Client: The target is the hydrogenase maturation protease from Thermogladius.

Target sequence: MKELDLEKTLAACVGSPLRGDDRIGLVVCEELSKCGFPSVKCEYGLENCIQDIEEAKPGALLIIDAVYSDKLGEGDVVLINPEEASDYAIPTTHSLPMRLVIDMLLKQGVIGRALILGISVKKLDVSLEISPRVLEAGLLLSKSLCDTFHKARIEE

Starting minibinder: EEEEEEENLSEEELKALAEELTRALNELLEALAEEEEGEEEEEEDVPEVEVDVSKDEDGNLNFVIIFKAAWKNRAQMIKIFPEALKIL

Backbone model:
Amino acid sequence: MKELDLEKTLAACVGSPLRGDDRIGLVVCEELSKCGFPSVKCEYGLENCIQDIEEAKPGALLIIDAVYSDKLGEGDVVLINPEEASDYAIPTTHSLPMRLVIDMLLKQGVIGRALILGISVKKLDVSLEISPRVLEAGLLLSKSLCDTFHKARIEE
Amino acid sequence: EEEEEEENLSEEELKALAEELTRALNELLEALAEEEEGEEEEEEDVPEVEVDVSKDEDGNLNFVIIFKAAWKNRAQMIKIFPEALKIL
């Protein structure tokens, strides 16, 4: 297992702008942008920001998305390899299976590796509001990434 | 013929690895909590970490790291997350 090099990492935040808790990834990227963490918003699916990822050619792609699993409580956070994505996918909310997009990017040499950071959601209704526990988890995740990113830059 | 697997971990070995990583991360989480001058969390949903390890069809190890109740205990979760990333 190699350590993630945050200086060569792009955060790809996936989310549905109108589906309540499924928007949480986009919120995380809004916070990451404020602290200078390289990020891109992938509304409705990772496939919708492939061009941005190809232009960045990141060493690591950090995919931030809402996840759904009976194993998780609302507001839990999970770190997974792309191979696990199908077990945590929100039913019917993305146009392509995320793993297929990731596998394509890896095979083409656009990215060096990919990791998924999932925020567990339970409400899948159409809404602009995000559940408090989901929002807090996303904000904590963004804060952790921002702190780590800034610390790495200072020490180097 | 051979699937050319260099690490042929059994299901029992994968479970043992997962249990050891889970223990190590939770010990770190507890140590981070003690930096608050020994004050103990008194809330019902105390944060904890769980690690699962599996092998895919190609023989590669896959990790799942779960931060339960991450929405609580902000300082501890912020600090433990980067350490967990090193596992992946």

Consultant: None of these binders has been made or assayed, so structures and outcomes alike are predictions.

Client: What does R74N+I78W+F81Y, in the binder's second helix, do?

Consultant: It is predicted to impair binding, so the starting design remains the template. F81 sits among target L79, L117, L141, S144 and L145, whereas Y81 only grazes L117 and S144. This largely nonpolar patch may resist a hydroxyl, but W78 also loses the backbone hydrogen bond to target S144.

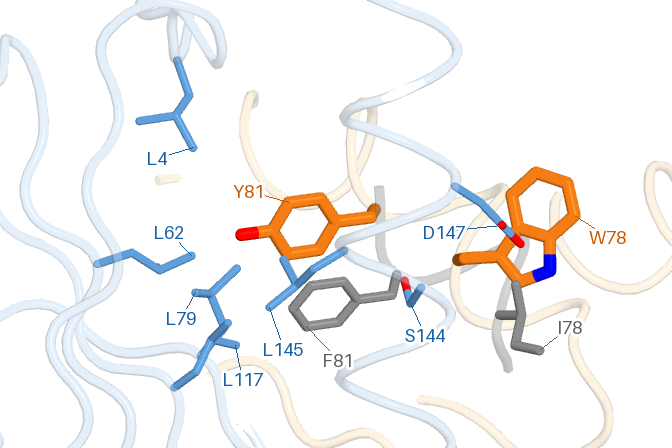
F81Y and I78W near target L117, S144 and D147, with old side chains gray, new ones orange and target residues blue. Each close-up shows one of several predicted models, with close polar atoms joined by dashes; the description keeps to bonds found in a majority of the models.

Client: How about the loop edits K68R+A69S+L88V?

Consultant: The calculation favors them, and all three enter the template. K68 hardly reaches target D76, while R68 forms a salt bridge with it and a hydrogen bond to the target's K71 backbone. S69 and V88 keep their predecessors' contacts, so arginine's longer, branched tip is the likeliest explanation, though it is not tested alone.

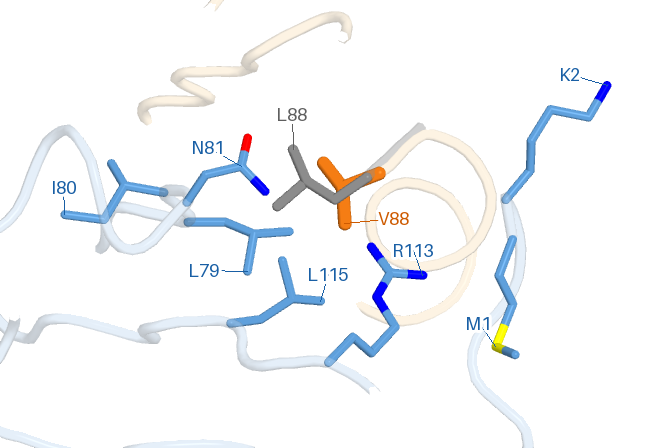
L88V beside target L79, R113 and L115.

Client: And E6A+S10N+V64E?

Consultant: The predicted effect is negative. Binder loop positions 6 and 10 make no lasting target contact. On the second strand, V64 rests against target I80 and E84; E64 keeps I80 and hydrogen-bonds to Y88 but leaves E84, perhaps through charge repulsion.

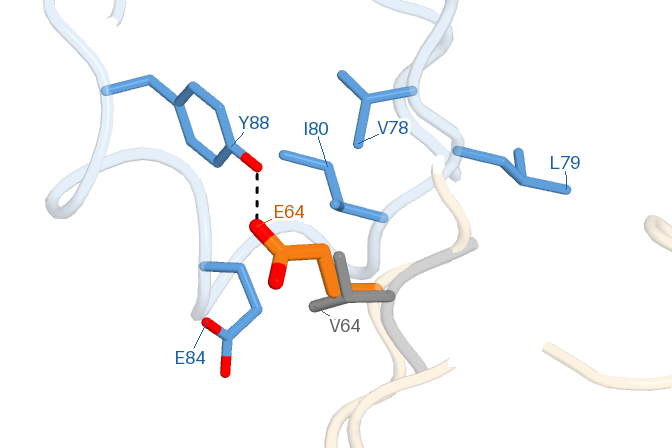
V64E with target I80, E84 and Y88.

Client: What comes of W71E+F81L+I87M?

Consultant: This is a poorer predicted binder. Loop residue W71 lies against target G75 and R133, and glutamate holds neither. L81 trades target V77, L140, L141 and S144 for L117 and L145, while binder position 87 stays uninvolved. Losing either aromatic ring could be costly.

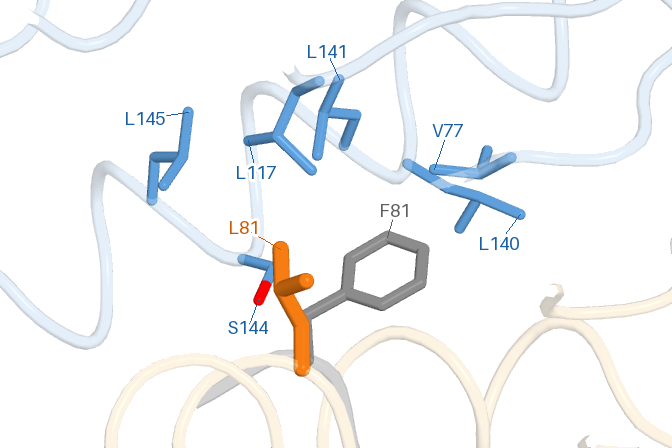
F81L among target V77, L117, L141 and L145.

Client: What if the combination is E2K+N62Y+F81L?

Consultant: It is expected to reduce affinity. Binder position 2 loses its contact with target K2, plausibly because both are now positive. Y62 extends its strand's contact from target N81 to E83 and E84, but L81 retains only S144 of phenylalanine's partners.

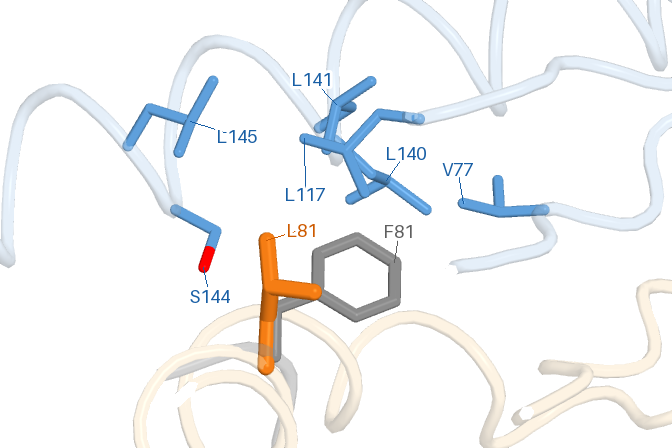
F81L with target L140, L141 and S144.

Client: How does L61Y+F63I+I78L fare?

Consultant: It is disfavored by the calculation. On the binder's second strand, position 61 stays peripheral and I63 loses the backbone hydrogen bond to target N81. In the helix, L78 gives up target L140 and the bond to S144. Both swaps stay hydrophobic, so side-chain shape may matter for seating the backbone.

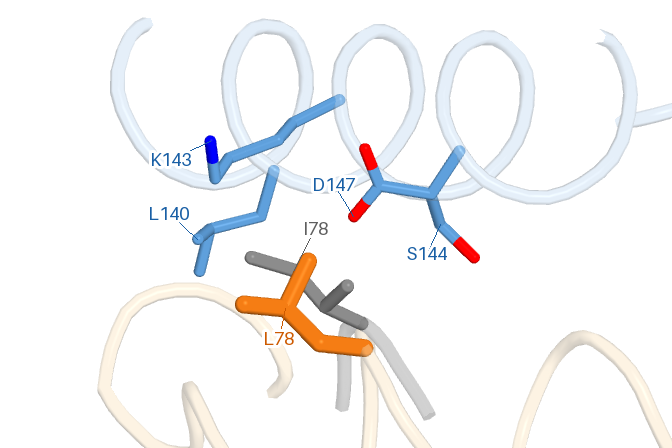
I78L near target L140, K143 and S144.

Client: What about L61P+W71E+F81L?

Consultant: Predicted binding is impaired. E71 again lacks the tryptophan's contacts, and L81 meets only target S144 and L145. Binder F63 also loses its bond to target N81, possibly because the nearby proline distorts the strand.

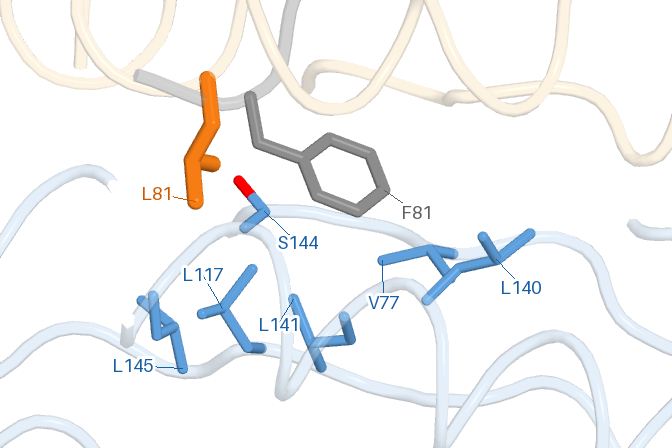
F81L beside target L141, S144 and L145.

Client: What happens with R68Y+A70V+A84V?

Consultant: The predicted effect is strongly negative. The binder cannot be placed reliably, so its new contacts are unknown. Tyrosine cannot reproduce R68's salt bridge to target D76, and the valines add bulk where the alanines lie near target V77 and L79. Any of these could contribute.

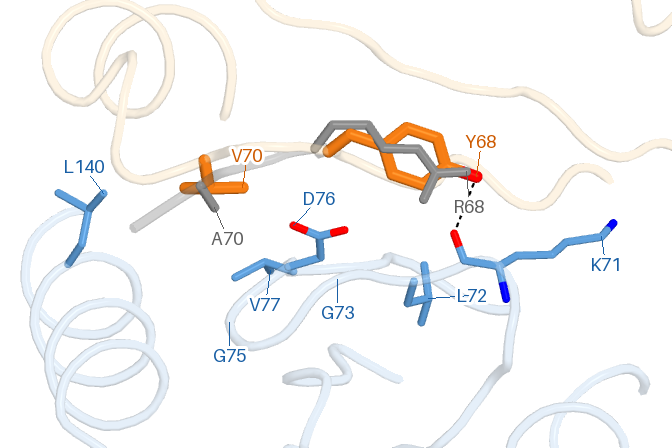
R68Y and A70V with target K71, D76 and V77.

Client: And the round with E57Q+F63H+F67W?

Consultant: It gives a much poorer predicted binder. Loop position 57 stays clear of the target, and H63 loses the backbone bond to target N81. W67 keeps its strand pairing with target V77 and adds L79, yet binder I78 loses its bond to target S144 and binder F81 changes partners. The larger ring may nudge the helix aside.

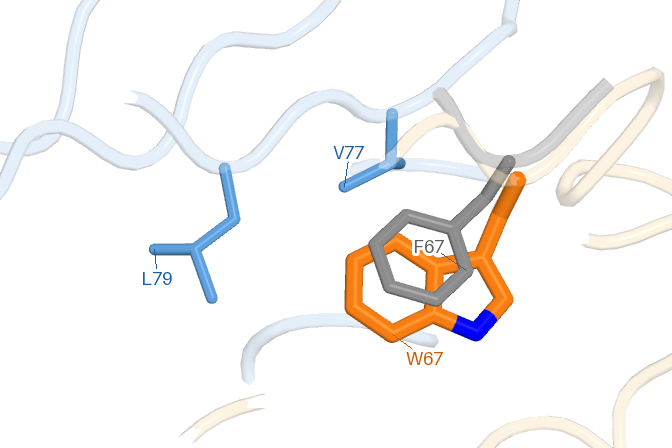
F67W beside target V77 and L79.

Client: What does R68Y+N73D+R74K do?

Consultant: Affinity is expected to fall sharply. No dependable bound arrangement emerges. In the template, N73 and R74, where the loop enters the second helix, only brush target L140. Both rounds containing R68Y end this way, which suggests that the bridge to target D76 matters without proving it.

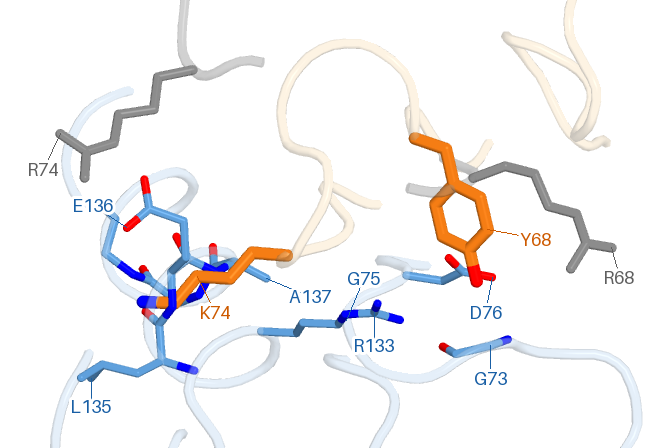
R68Y and R74K laid onto the template's pose, near target D76, R133 and E136.

Client: How about V64F+A70K+I78E?

Consultant: The calculation strongly disfavors it. F64 exchanges target E84 for Y88, and K70 loses alanine's contact with target V77. E78 keeps much of isoleucine's footing but brings a negative charge close to target D147. Charged side chains may suit neither spot.

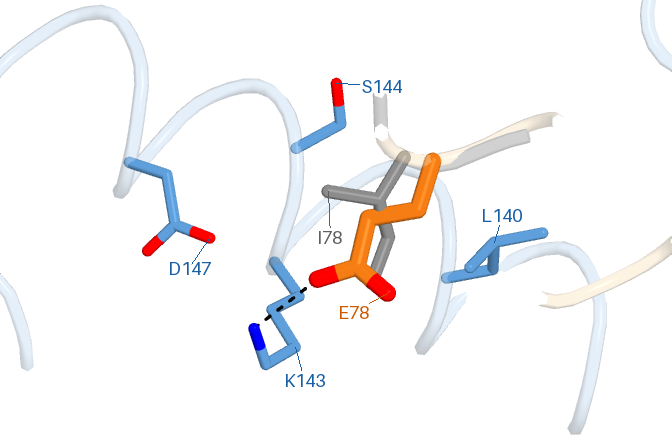
I78E near target K143, S144 and D147.

Client: What follows from R74K+P82G in the second helix?

Consultant: It is predicted to impair binding greatly. K74 gains a salt bridge with target E136 and closer contact with L140, but G82 only skims target T148, where proline sits snugly. Glycine's flexibility may also loosen the helix; binder A70, W71 and F81 all shed contacts.

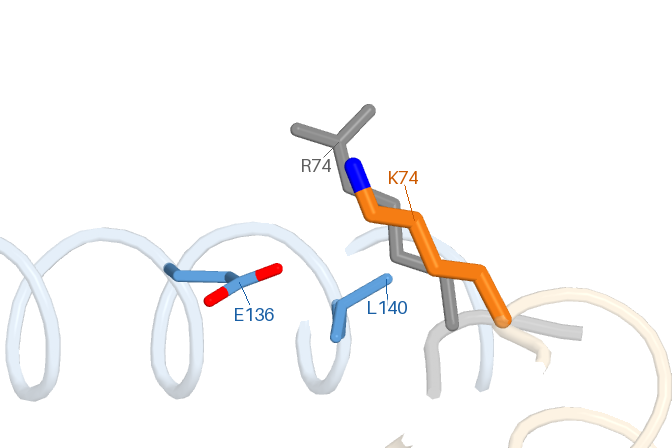
R74K with target E136 and L140.

Client: And N62L+I78M?

Consultant: This is a better predicted binder, and it becomes the template. On the strand, L62 keeps target N81 and adds E83. M78 lies along target K143, S144 and D147, giving up L140 and isoleucine's backbone bond. Binder M77 now meets target V77 and L141, while F81 leaves target V77, L140 and S144. Flexible methionine may let the helix settle differently, even with binder R74 near the like-charged target K143, but either edit could supply the gain.

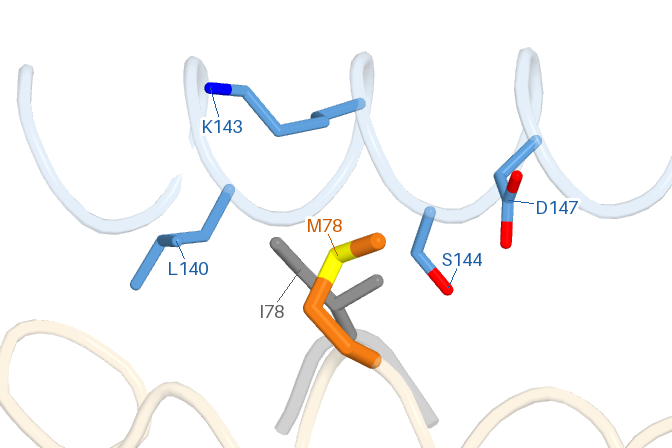
I78M among target L140, K143, S144 and D147.

Client: What does V64W+W71Q+M78Y do to that template?

Consultant: A large loss of affinity is expected. Q71 loses tryptophan's backbone bond to target G75 and its contacts with R133 and A137. The binder shifts, with W64 reaching target K71, L72 and P91, and Y78 moving onto target V77 and L141. The bulky rings may not fit the earlier arrangement.

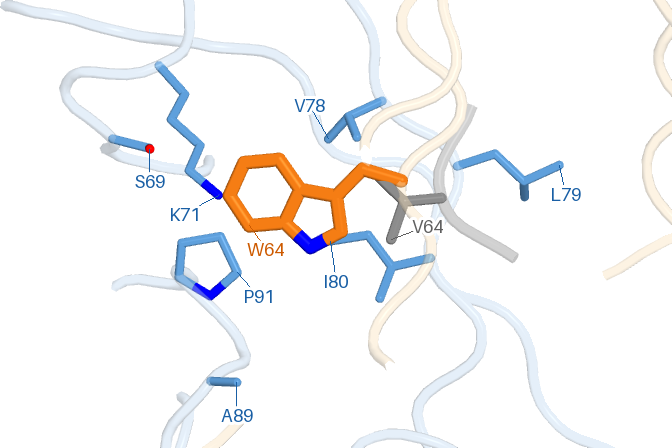
V64W near target K71, V78, I80 and P91.

Client: What about E30Y+V46E+A75E?

Consultant: It is heavily disfavored by the calculation. These positions, in the binder's first helix, a loop and the second helix, have no persistent target contact before or after. Binder A70 and W71 lose contacts while S69 gains some, but the contacts do not explain why.

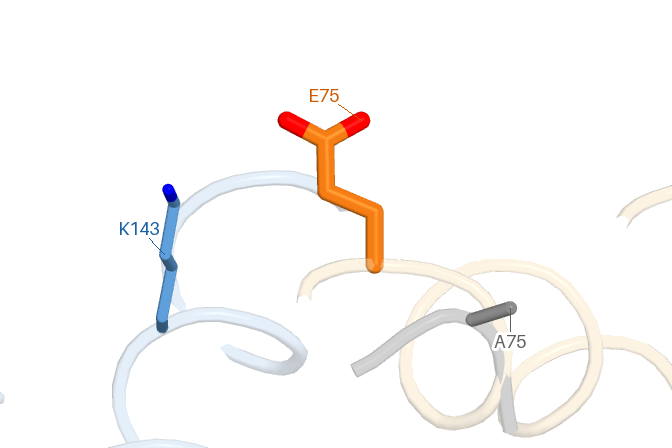
A75E with target K143.

Client: Which design is best overall?

Consultant: The one carrying N62L+K68R+A69S+I78M+L88V. It is a far better predicted binder than the start, with a confidently modelled interface.

Final sequence: EEEEEEENLSEEELKALAEELTRALNELLEALAEEEEGEEEEEEDVPEVEVDVSKDEDGNLLFVIIFRSAWKNRAQMMKIFPEALKIV

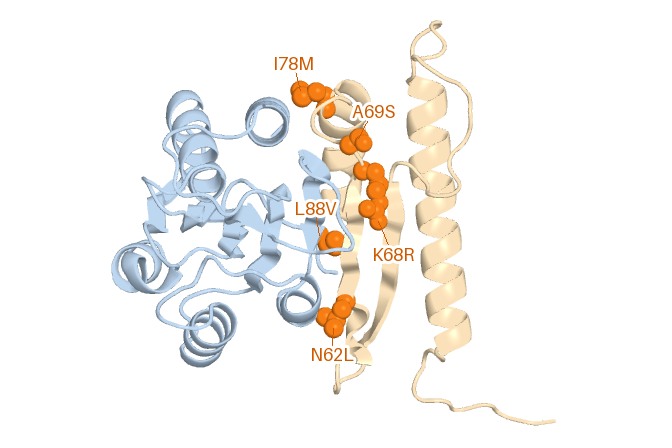
The whole final complex, target pale blue and binder pale orange, with side chains that differ from the start as orange spheres.

Client: What does this target want from a binder?

Consultant: The predictions favor a hydrophobic strand whose I65 and F67 pair with the backbone of target L79 and V77, supported by L62, F63 and a compact V64. In the following loop, they favor arginine at 68 for target D76, a small alanine at 70, and tryptophan at 71 against target G75 and R133. On the binder's helix, they favor M77, M78, F81 and P82 facing the target helix around L141 and S144, with L85 and V88 covering target L79.

Most edits are judged only in combination, so the cautions are tentative. The disfavored designs include those that replace binder R68, W71 or F81, put an acid or large ring at 64 or 78, enlarge 67 or 70, or place glycine at 82.